The target is a DUF2007 domain-containing protein from Bacteroidota.

Target sequence: MTETWEVIYSTPLPHRAELAKALLLEHDISAVVINKQSSSYPTIGWGKSEVHVLAQDAILAKVILENEATFS

Starting nanobody (numbered sequentially, not by an antibody scheme): EVQLVESGGGLVQAGGSLRLSCAASGFTVGSVRMGWYRQAPGKQRVVVASIASRGRTVYPDSVKGRFTISRDNAKNTVYLQMNSLKPEDTAVYYCAKSSYSGGRGIDHWGQGTQVTVSS

All structures and binding outcomes here are predictions from modelled interfaces, not measurements.

## Variant 1

With R33L/R54Y/Y59R, predicted binding is reduced relative to the starting design, the first parent. In the parent, binder Arg33 in CDR1 forms a salt bridge with target Asp57, hydrogen-bonds to target His27 and Asp28, and lies against target Asp28, Ile29 and Leu60. In CDR2, binder Arg54 pairs with target Glu26, while binder Tyr59 is peripheral. The variant has no reliable pose, but removing two positive charges that face acidic residues is a plausible cost. The parent is kept.

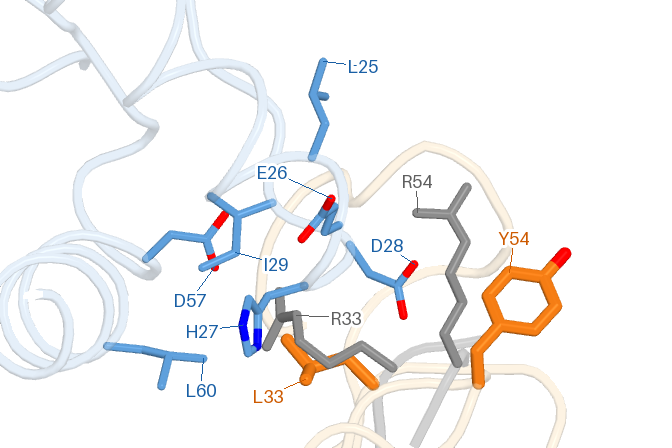
R33L and R54Y near target Glu26, Asp28, Asp57 and Leu60, with old side chains gray, new ones orange and target residues blue. In every panel, a dashed line is a polar contact in that particular model; only those that persist from model to model count as bonds in the text.

## Variant 2

R33N/S53Y/V58L makes the modelled interaction much weaker, and is discarded. Binder Ser53 in CDR2 hydrogen-bonds to target Asp28 through both backbone and side chain in the parent, and binder Val58 rests on the helical target residues Leu60, Val63 and Ile64. Asparagine cannot replace the salt bridge at binder position 33, and the two larger side chains may crowd their sites. These remain inferences, since the variant cannot be placed with confidence.

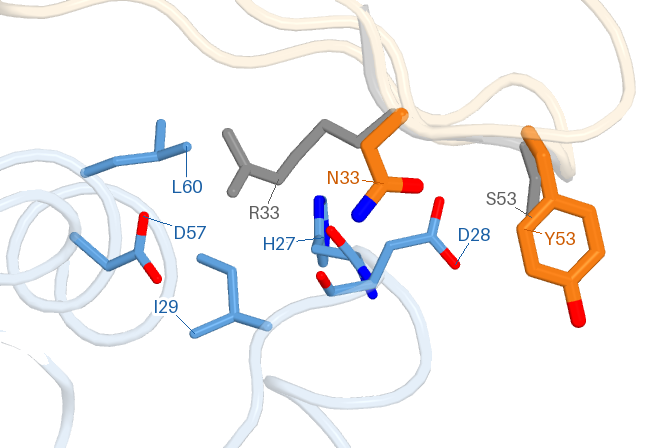
R33N and S53Y overlaid on the parent's pose, near target His27, Asp28 and Asp57.

## Variant 3

Predicted affinity falls with R33I/R56S. The parent's Arg56 in CDR2 lies against target His27 and pairs with target Glu68, so this variant replaces two salt-bridging arginines with neutral residues. Its binding geometry is uncertain, although poorer charge complementarity would fit the result. The starting design remains the parent.

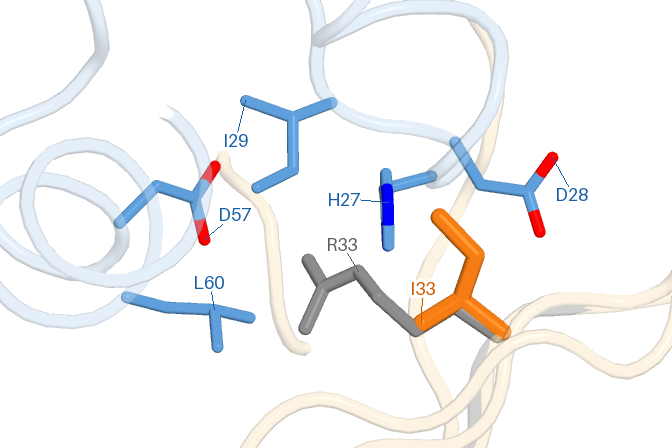
R33I overlaid on the parent's pose, near target Asp28, Asp57 and Leu60.

## Variant 4

With G103Y/G105K, predicted binding is improved. In CDR3, binder Gly105 only grazes the target, whereas the new lysine packs against target Gln56 and Asp57 and forms a salt bridge with the latter. Binder Tyr103 loses the glycine's backbone hydrogen bond to target Ser30 and makes only marginal contact with target Glu3 and Leu54.

Nearby, binder Tyr100 gains packing against target Ser30 and Leu54 and a hydrogen bond to target Asp57. Binder Arg33, Gly102 and Arg104 lose contacts with target Ile29, Ser30 and Glu3, respectively. The new contacts may outweigh these losses, but neither substitution is tested alone. Both are carried forward.

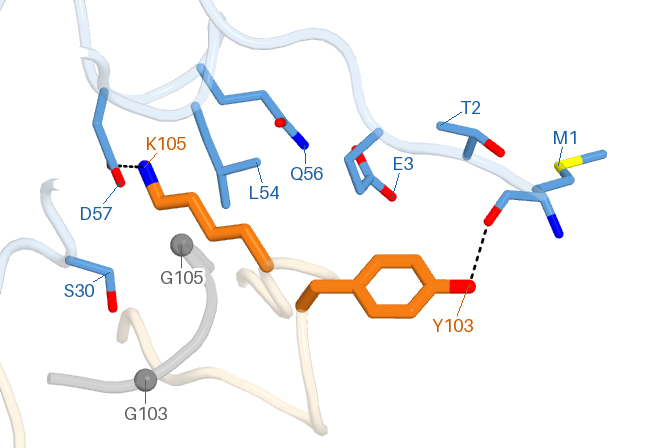
G103Y and G105K near target Glu3, Ser30, Leu54, Gln56 and Asp57.

## Variant 5

R33H/T57E/Y59W sharply reduces predicted binding, and the parent stands. In that parent, binder Arg33 still pairs with target Asp57, binder Thr57 brushes target His27, and the backbone of binder Tyr59 hydrogen-bonds to target Asn67. No dependable pose emerges for the variant. Histidine is shorter than arginine and mostly neutral, and glutamate adds negative charge near an acidic surface, so electrostatics may contribute.

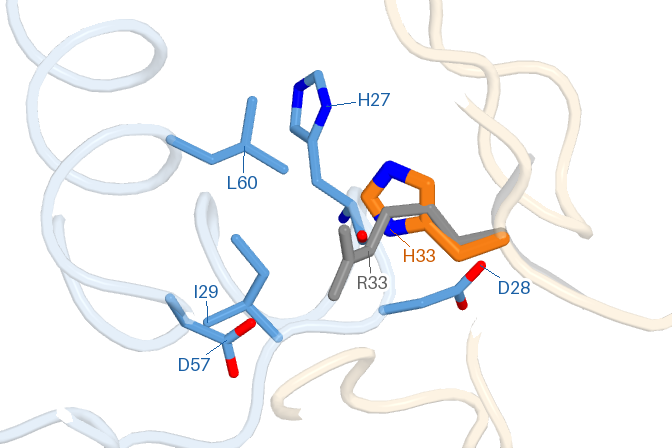
R33H overlaid on the parent's pose, near target His27, Asp57 and Leu60.

## Variant 6

For A52K/R54S/K105R, predicted affinity falls steeply. The parent's Ala52 in CDR2 sits against target His27, while its Arg54 and Lys105 form salt bridges with target Glu26 and Asp57, respectively. Lysine may be too long for binder position 52, and serine cannot keep the ion pair at 54, whereas arginine preserves the charge at 105. The new contacts are unresolved, and none of the substitutions is retained.

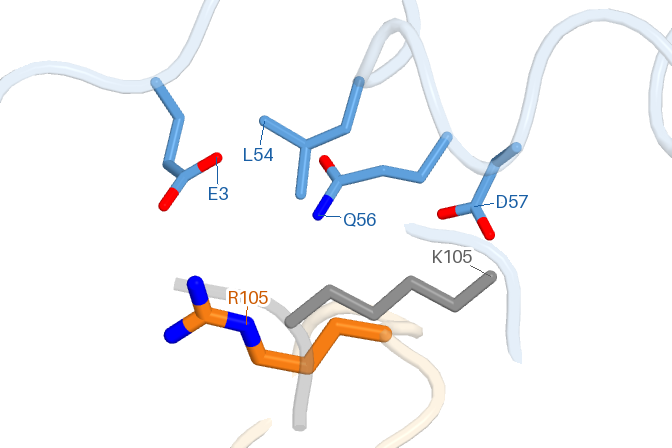
K105R overlaid on the parent's pose, near target Glu3, Leu54, Gln56 and Asp57.

## Variant 7

With R33K/A52S/Y103H, the modelled interaction gets much stronger. Binder Lys33 keeps the salt bridge to target Asp57, but exchanges arginine's contacts with target His27 and Leu60 for packing against target Asp28 and a hydrogen bond to its backbone. Binder Ser52 stays against target His27, also reaches target Asp28, and hydrogen-bonds to the backbone of target Glu26, as its added hydroxyl allows. Binder His103 settles against the target strand residues Trp5 and Leu54 and restores the backbone hydrogen bond to target Ser30 that tyrosine lacks.

Elsewhere, binder Arg104 gains contacts with target Asp28 and Ser30, and binder Val47 with target Ile59, while binder Ser50 and Tyr100 lose packing. A closer polar fit across the three loops probably underlies the gain, although no single substitution can be credited. This variant becomes the parent.

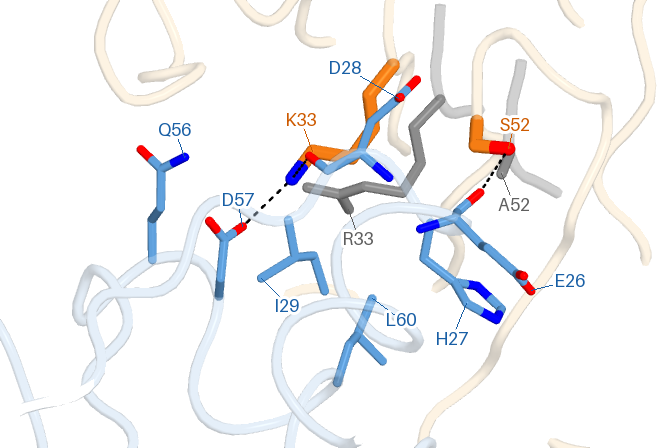
R33K and A52S near target Glu26, His27, Asp28 and Asp57.

## Variant 8

Predicted binding is greatly reduced by S53N/R56S/R104N, which is not carried forward. In the parent, binder Ser53 hydrogen-bonds to target Asp28, and binder Arg56 now pairs with target Glu26. Binder Arg104 lies against target Asp28 and hydrogen-bonds to target Ser30 and, through its own backbone, target Gln56. The variant's placement is uncertain, but it removes two positive charges and probably disturbs this polar network.

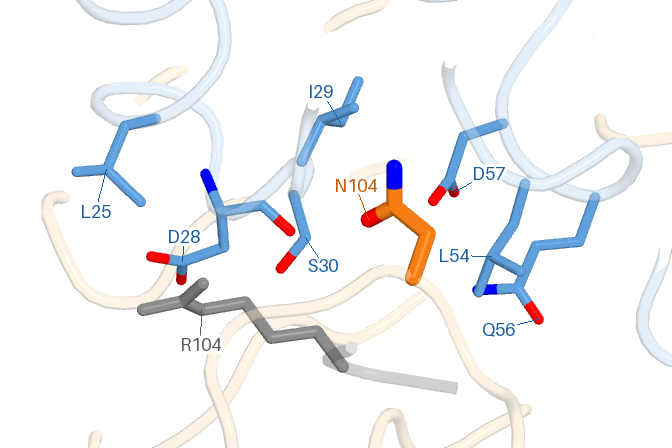
R104N overlaid on the parent's pose, near target Asp28, Ser30 and Gln56.

## Variant 9

R56K/V58L/I106N causes a large fall in predicted affinity. Binder Lys56 keeps the contacts with target Glu26 and His27, and binder Leu58 still covers target Leu60, Val63 and Ile64. In CDR3, however, the parent's Ile106 packs against target Gln56 and makes a backbone hydrogen bond to it, whereas asparagine finds no persistent contact.

The binder also shifts: its Tyr100 gains contacts with target Ser30 and Leu54, but its Lys33 loses the salt bridge to target Asp57 and the hydrogen bond to target Asp28. Isoleucine may help to hold CDR3 in place, though the two conservative substitutions could also drive the shift. The parent is retained.

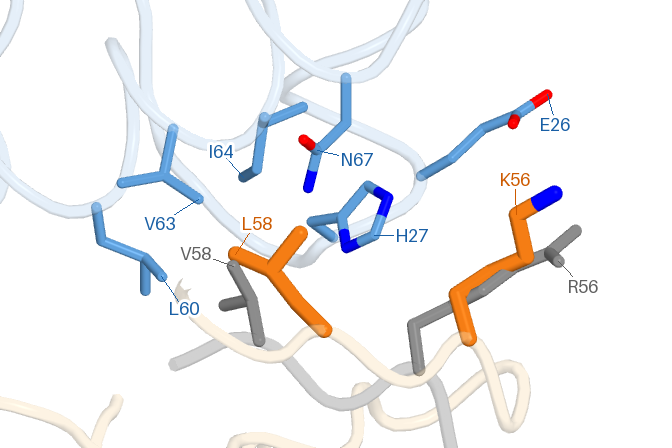
R56K and V58L near target Glu26, His27, Leu60, Val63 and Ile64.

## Variant 10

The modelled interaction gets much weaker with S50V/K105H, and both substitutions are dropped. In the current parent, binder Ser50 only skims target Leu60, and binder Lys105, no longer paired with target Asp57, lightly touches target Glu3, Leu54 and Gln56. The variant has no well-defined pose, and these sparse contacts do not explain so large a loss.

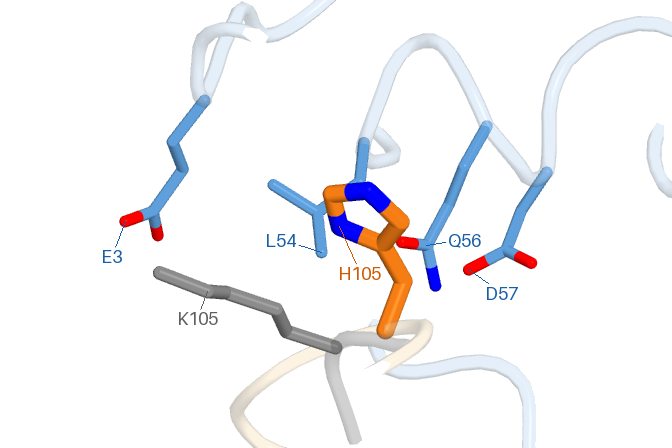
K105H overlaid on the parent's pose, near target Glu3, Leu54, Gln56 and Asp57.

## Variant 11

With R56T/K105L/I106H, predicted binding is strongly reduced. Binder Thr56 still touches target His27 but cannot form arginine's salt bridge with target Glu26. Binder Leu105 now packs against target Gln56, while binder His106 loses isoleucine's hold on that residue.

The pose shifts, adding contacts with target Leu60 and Asn67 at the expense of others with target Asp28 and Ile59. As in variant 9, replacing binder Arg56 and Ile106 accompanies a displaced interface, but their contributions cannot be separated. The parent is unchanged.

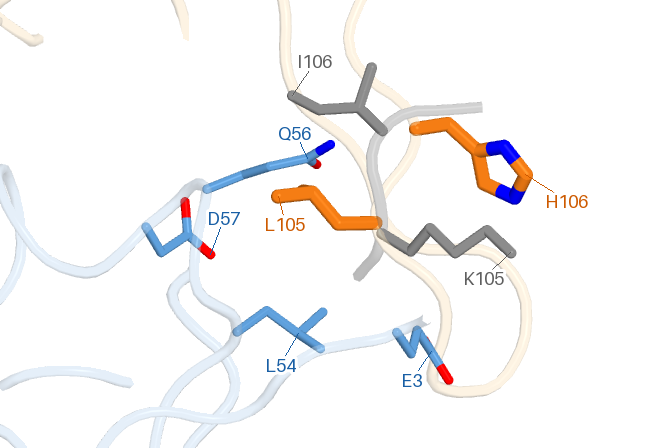
K105L and I106H near target Glu3, Leu54, Gln56 and Asp57.

## Variant 12

Predicted affinity falls far below the parent's with K33R/S52N/G102L, so the variant is set aside. The parent's Lys33 and Ser52 hydrogen-bond to the target backbone at Asp28 and Glu26, respectively, and its Gly102 just reaches target Ser30. Each replacement is larger, and leucine also restricts a backbone that glycine leaves flexible. Crowding is plausible, but there is no trustworthy pose to confirm it.

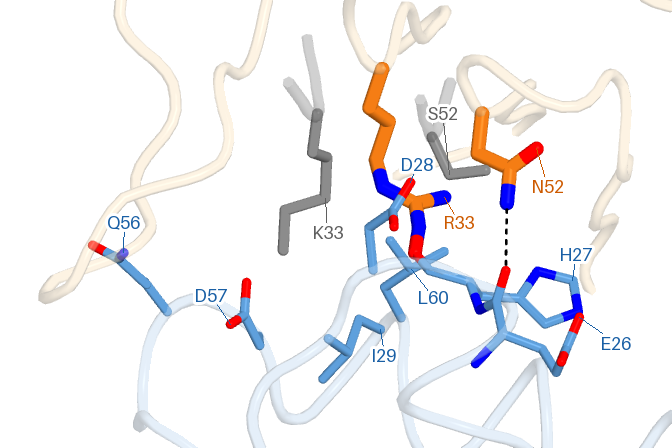
K33R and S52N near target Glu26, His27, Asp28 and Asp57.

## Variant 13

K33Q/V58W/G102R greatly weakens the modelled interaction. Glutamine at binder position 33 can hydrogen-bond but lacks the charge to pair with target Asp57. Tryptophan may be too bulky where binder Val58 meets the target helix, and arginine replaces a flexible CDR3 glycine. The variant cannot be positioned reliably enough to distinguish these effects, and the parent is kept.

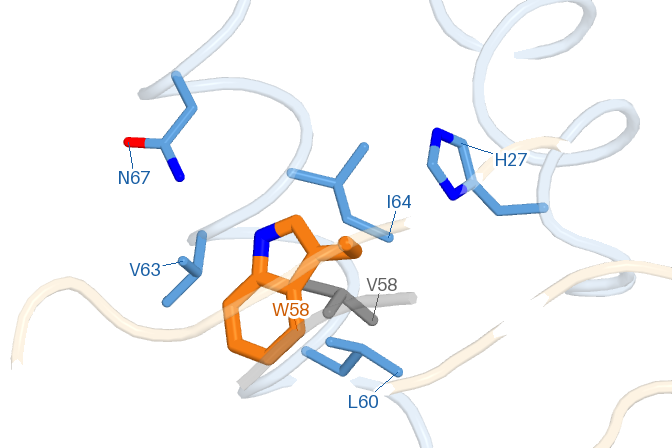
V58W near target Leu60, Val63 and Ile64.

## Variant 14

For K33R/K105G, predicted binding is reduced. Binder Arg33 keeps lysine's contacts with target Asp28 and Asp57 and adds others with target His27, Ile29 and Leu60. Binder position 105 stays marginal, and binder Ser50 and Lys64 gain contacts with target Leu60 and Asn67, respectively.

However, binder Ser52 no longer packs against target Asp28, and binder His103 loses its packing against target Trp5 and its hydrogen bond to target Ser30. Arginine may gain contacts at its neighbours' expense, although glycine at 105 could equally loosen CDR3. Neither reversion is adopted.

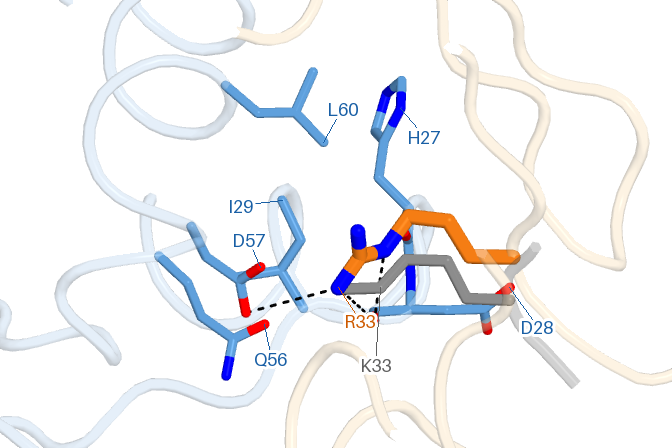
K33R near target His27, Asp28, Ile29, Asp57 and Leu60.

## Variant 15

R56S/G102Y lowers predicted affinity sharply and is discarded. Serine has neither the reach nor the charge with which binder Arg56 engages target Glu26. Tyrosine puts a large ring where binder Gly102 lightly touches target Ser30. Either could be responsible, as the variant's contacts are undetermined.

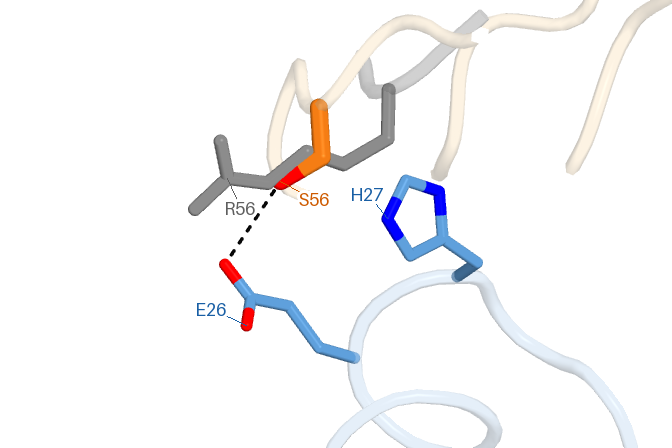
R56S near target Glu26 and His27.

## Variant 16

With V58L/Y59I, the modelled interaction gets far weaker, and the parent stands. Binder Val58 packs against target Leu60, Val63 and Ile64 in the parent, with binder Tyr59 at the edge of that patch. The variant yields no reliable pose. Leucine can reach the same patch, as variant 9 shows, so the cause may be a subtler change of shape or the loss of a structural role for tyrosine.

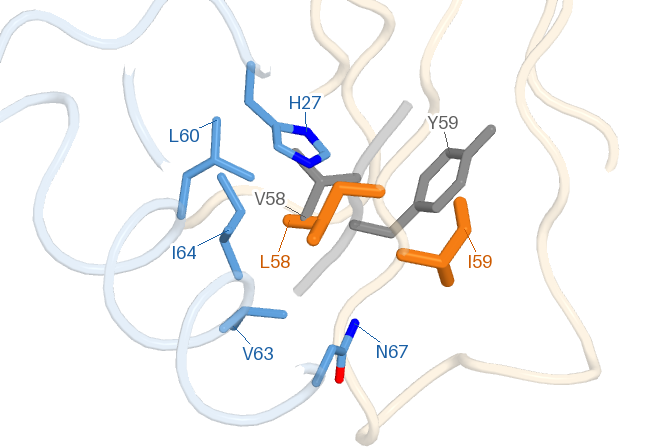
V58L and Y59I near target Leu60, Val63, Ile64 and Asn67.

## Final design

The best design is variant 7, which carries R33K/A52S/G103H/G105K relative to the start. Its predicted binding is greatly improved, and its interface is modelled with confidence.

Final sequence: EVQLVESGGGLVQAGGSLRLSCAASGFTVGSVKMGWYRQAPGKQRVVVASISSRGRTVYPDSVKGRFTISRDNAKNTVYLQMNSLKPEDTAVYYCAKSSYSGHRKIDHWGQGTQVTVSS

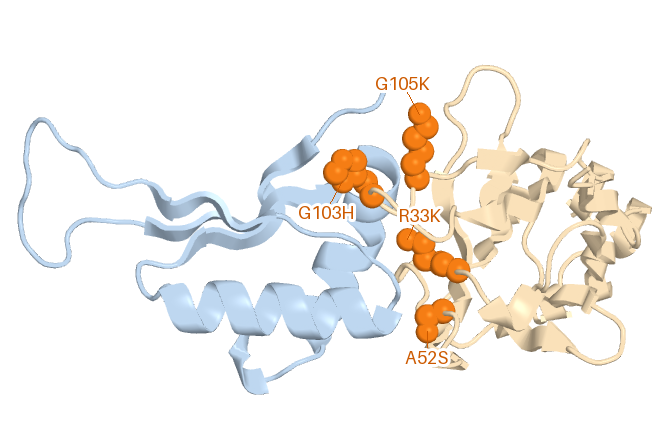
The final complex, with the target pale blue, the binder pale orange and side chains that differ from the start as orange spheres.

The predictions favor a binder that meets the target's acidic residues with positive charge and compact hydrogen-bond donors. Binder Lys33 pairs with target Asp57, binder Arg56 pairs with target Glu26, and binder Arg54 packs against that same glutamate. Serines at binder positions 52 and 53 hydrogen-bond to the target stretch from Glu26 to Asp28. In CDR3, the favored combination places binder His103 against target Trp5 and Leu54, binder Arg104 at target Asp28 and Ser30, and binder Ile106 at target Gln56. Small hydrophobic side chains, binder Val47 and Val58, cover the helical patch of target Ile59, Leu60, Val63 and Ile64.

The predictions disfavor neutral residues at binder positions 33, 54 and 56, larger side chains at 52, 53, 58 and 102, and polar replacements at 106. They also favor keeping binder Lys105, despite its slight contact. Because every variant combines substitutions, these preferences are inferred from recurring patterns and modelled contacts, not from isolated effects.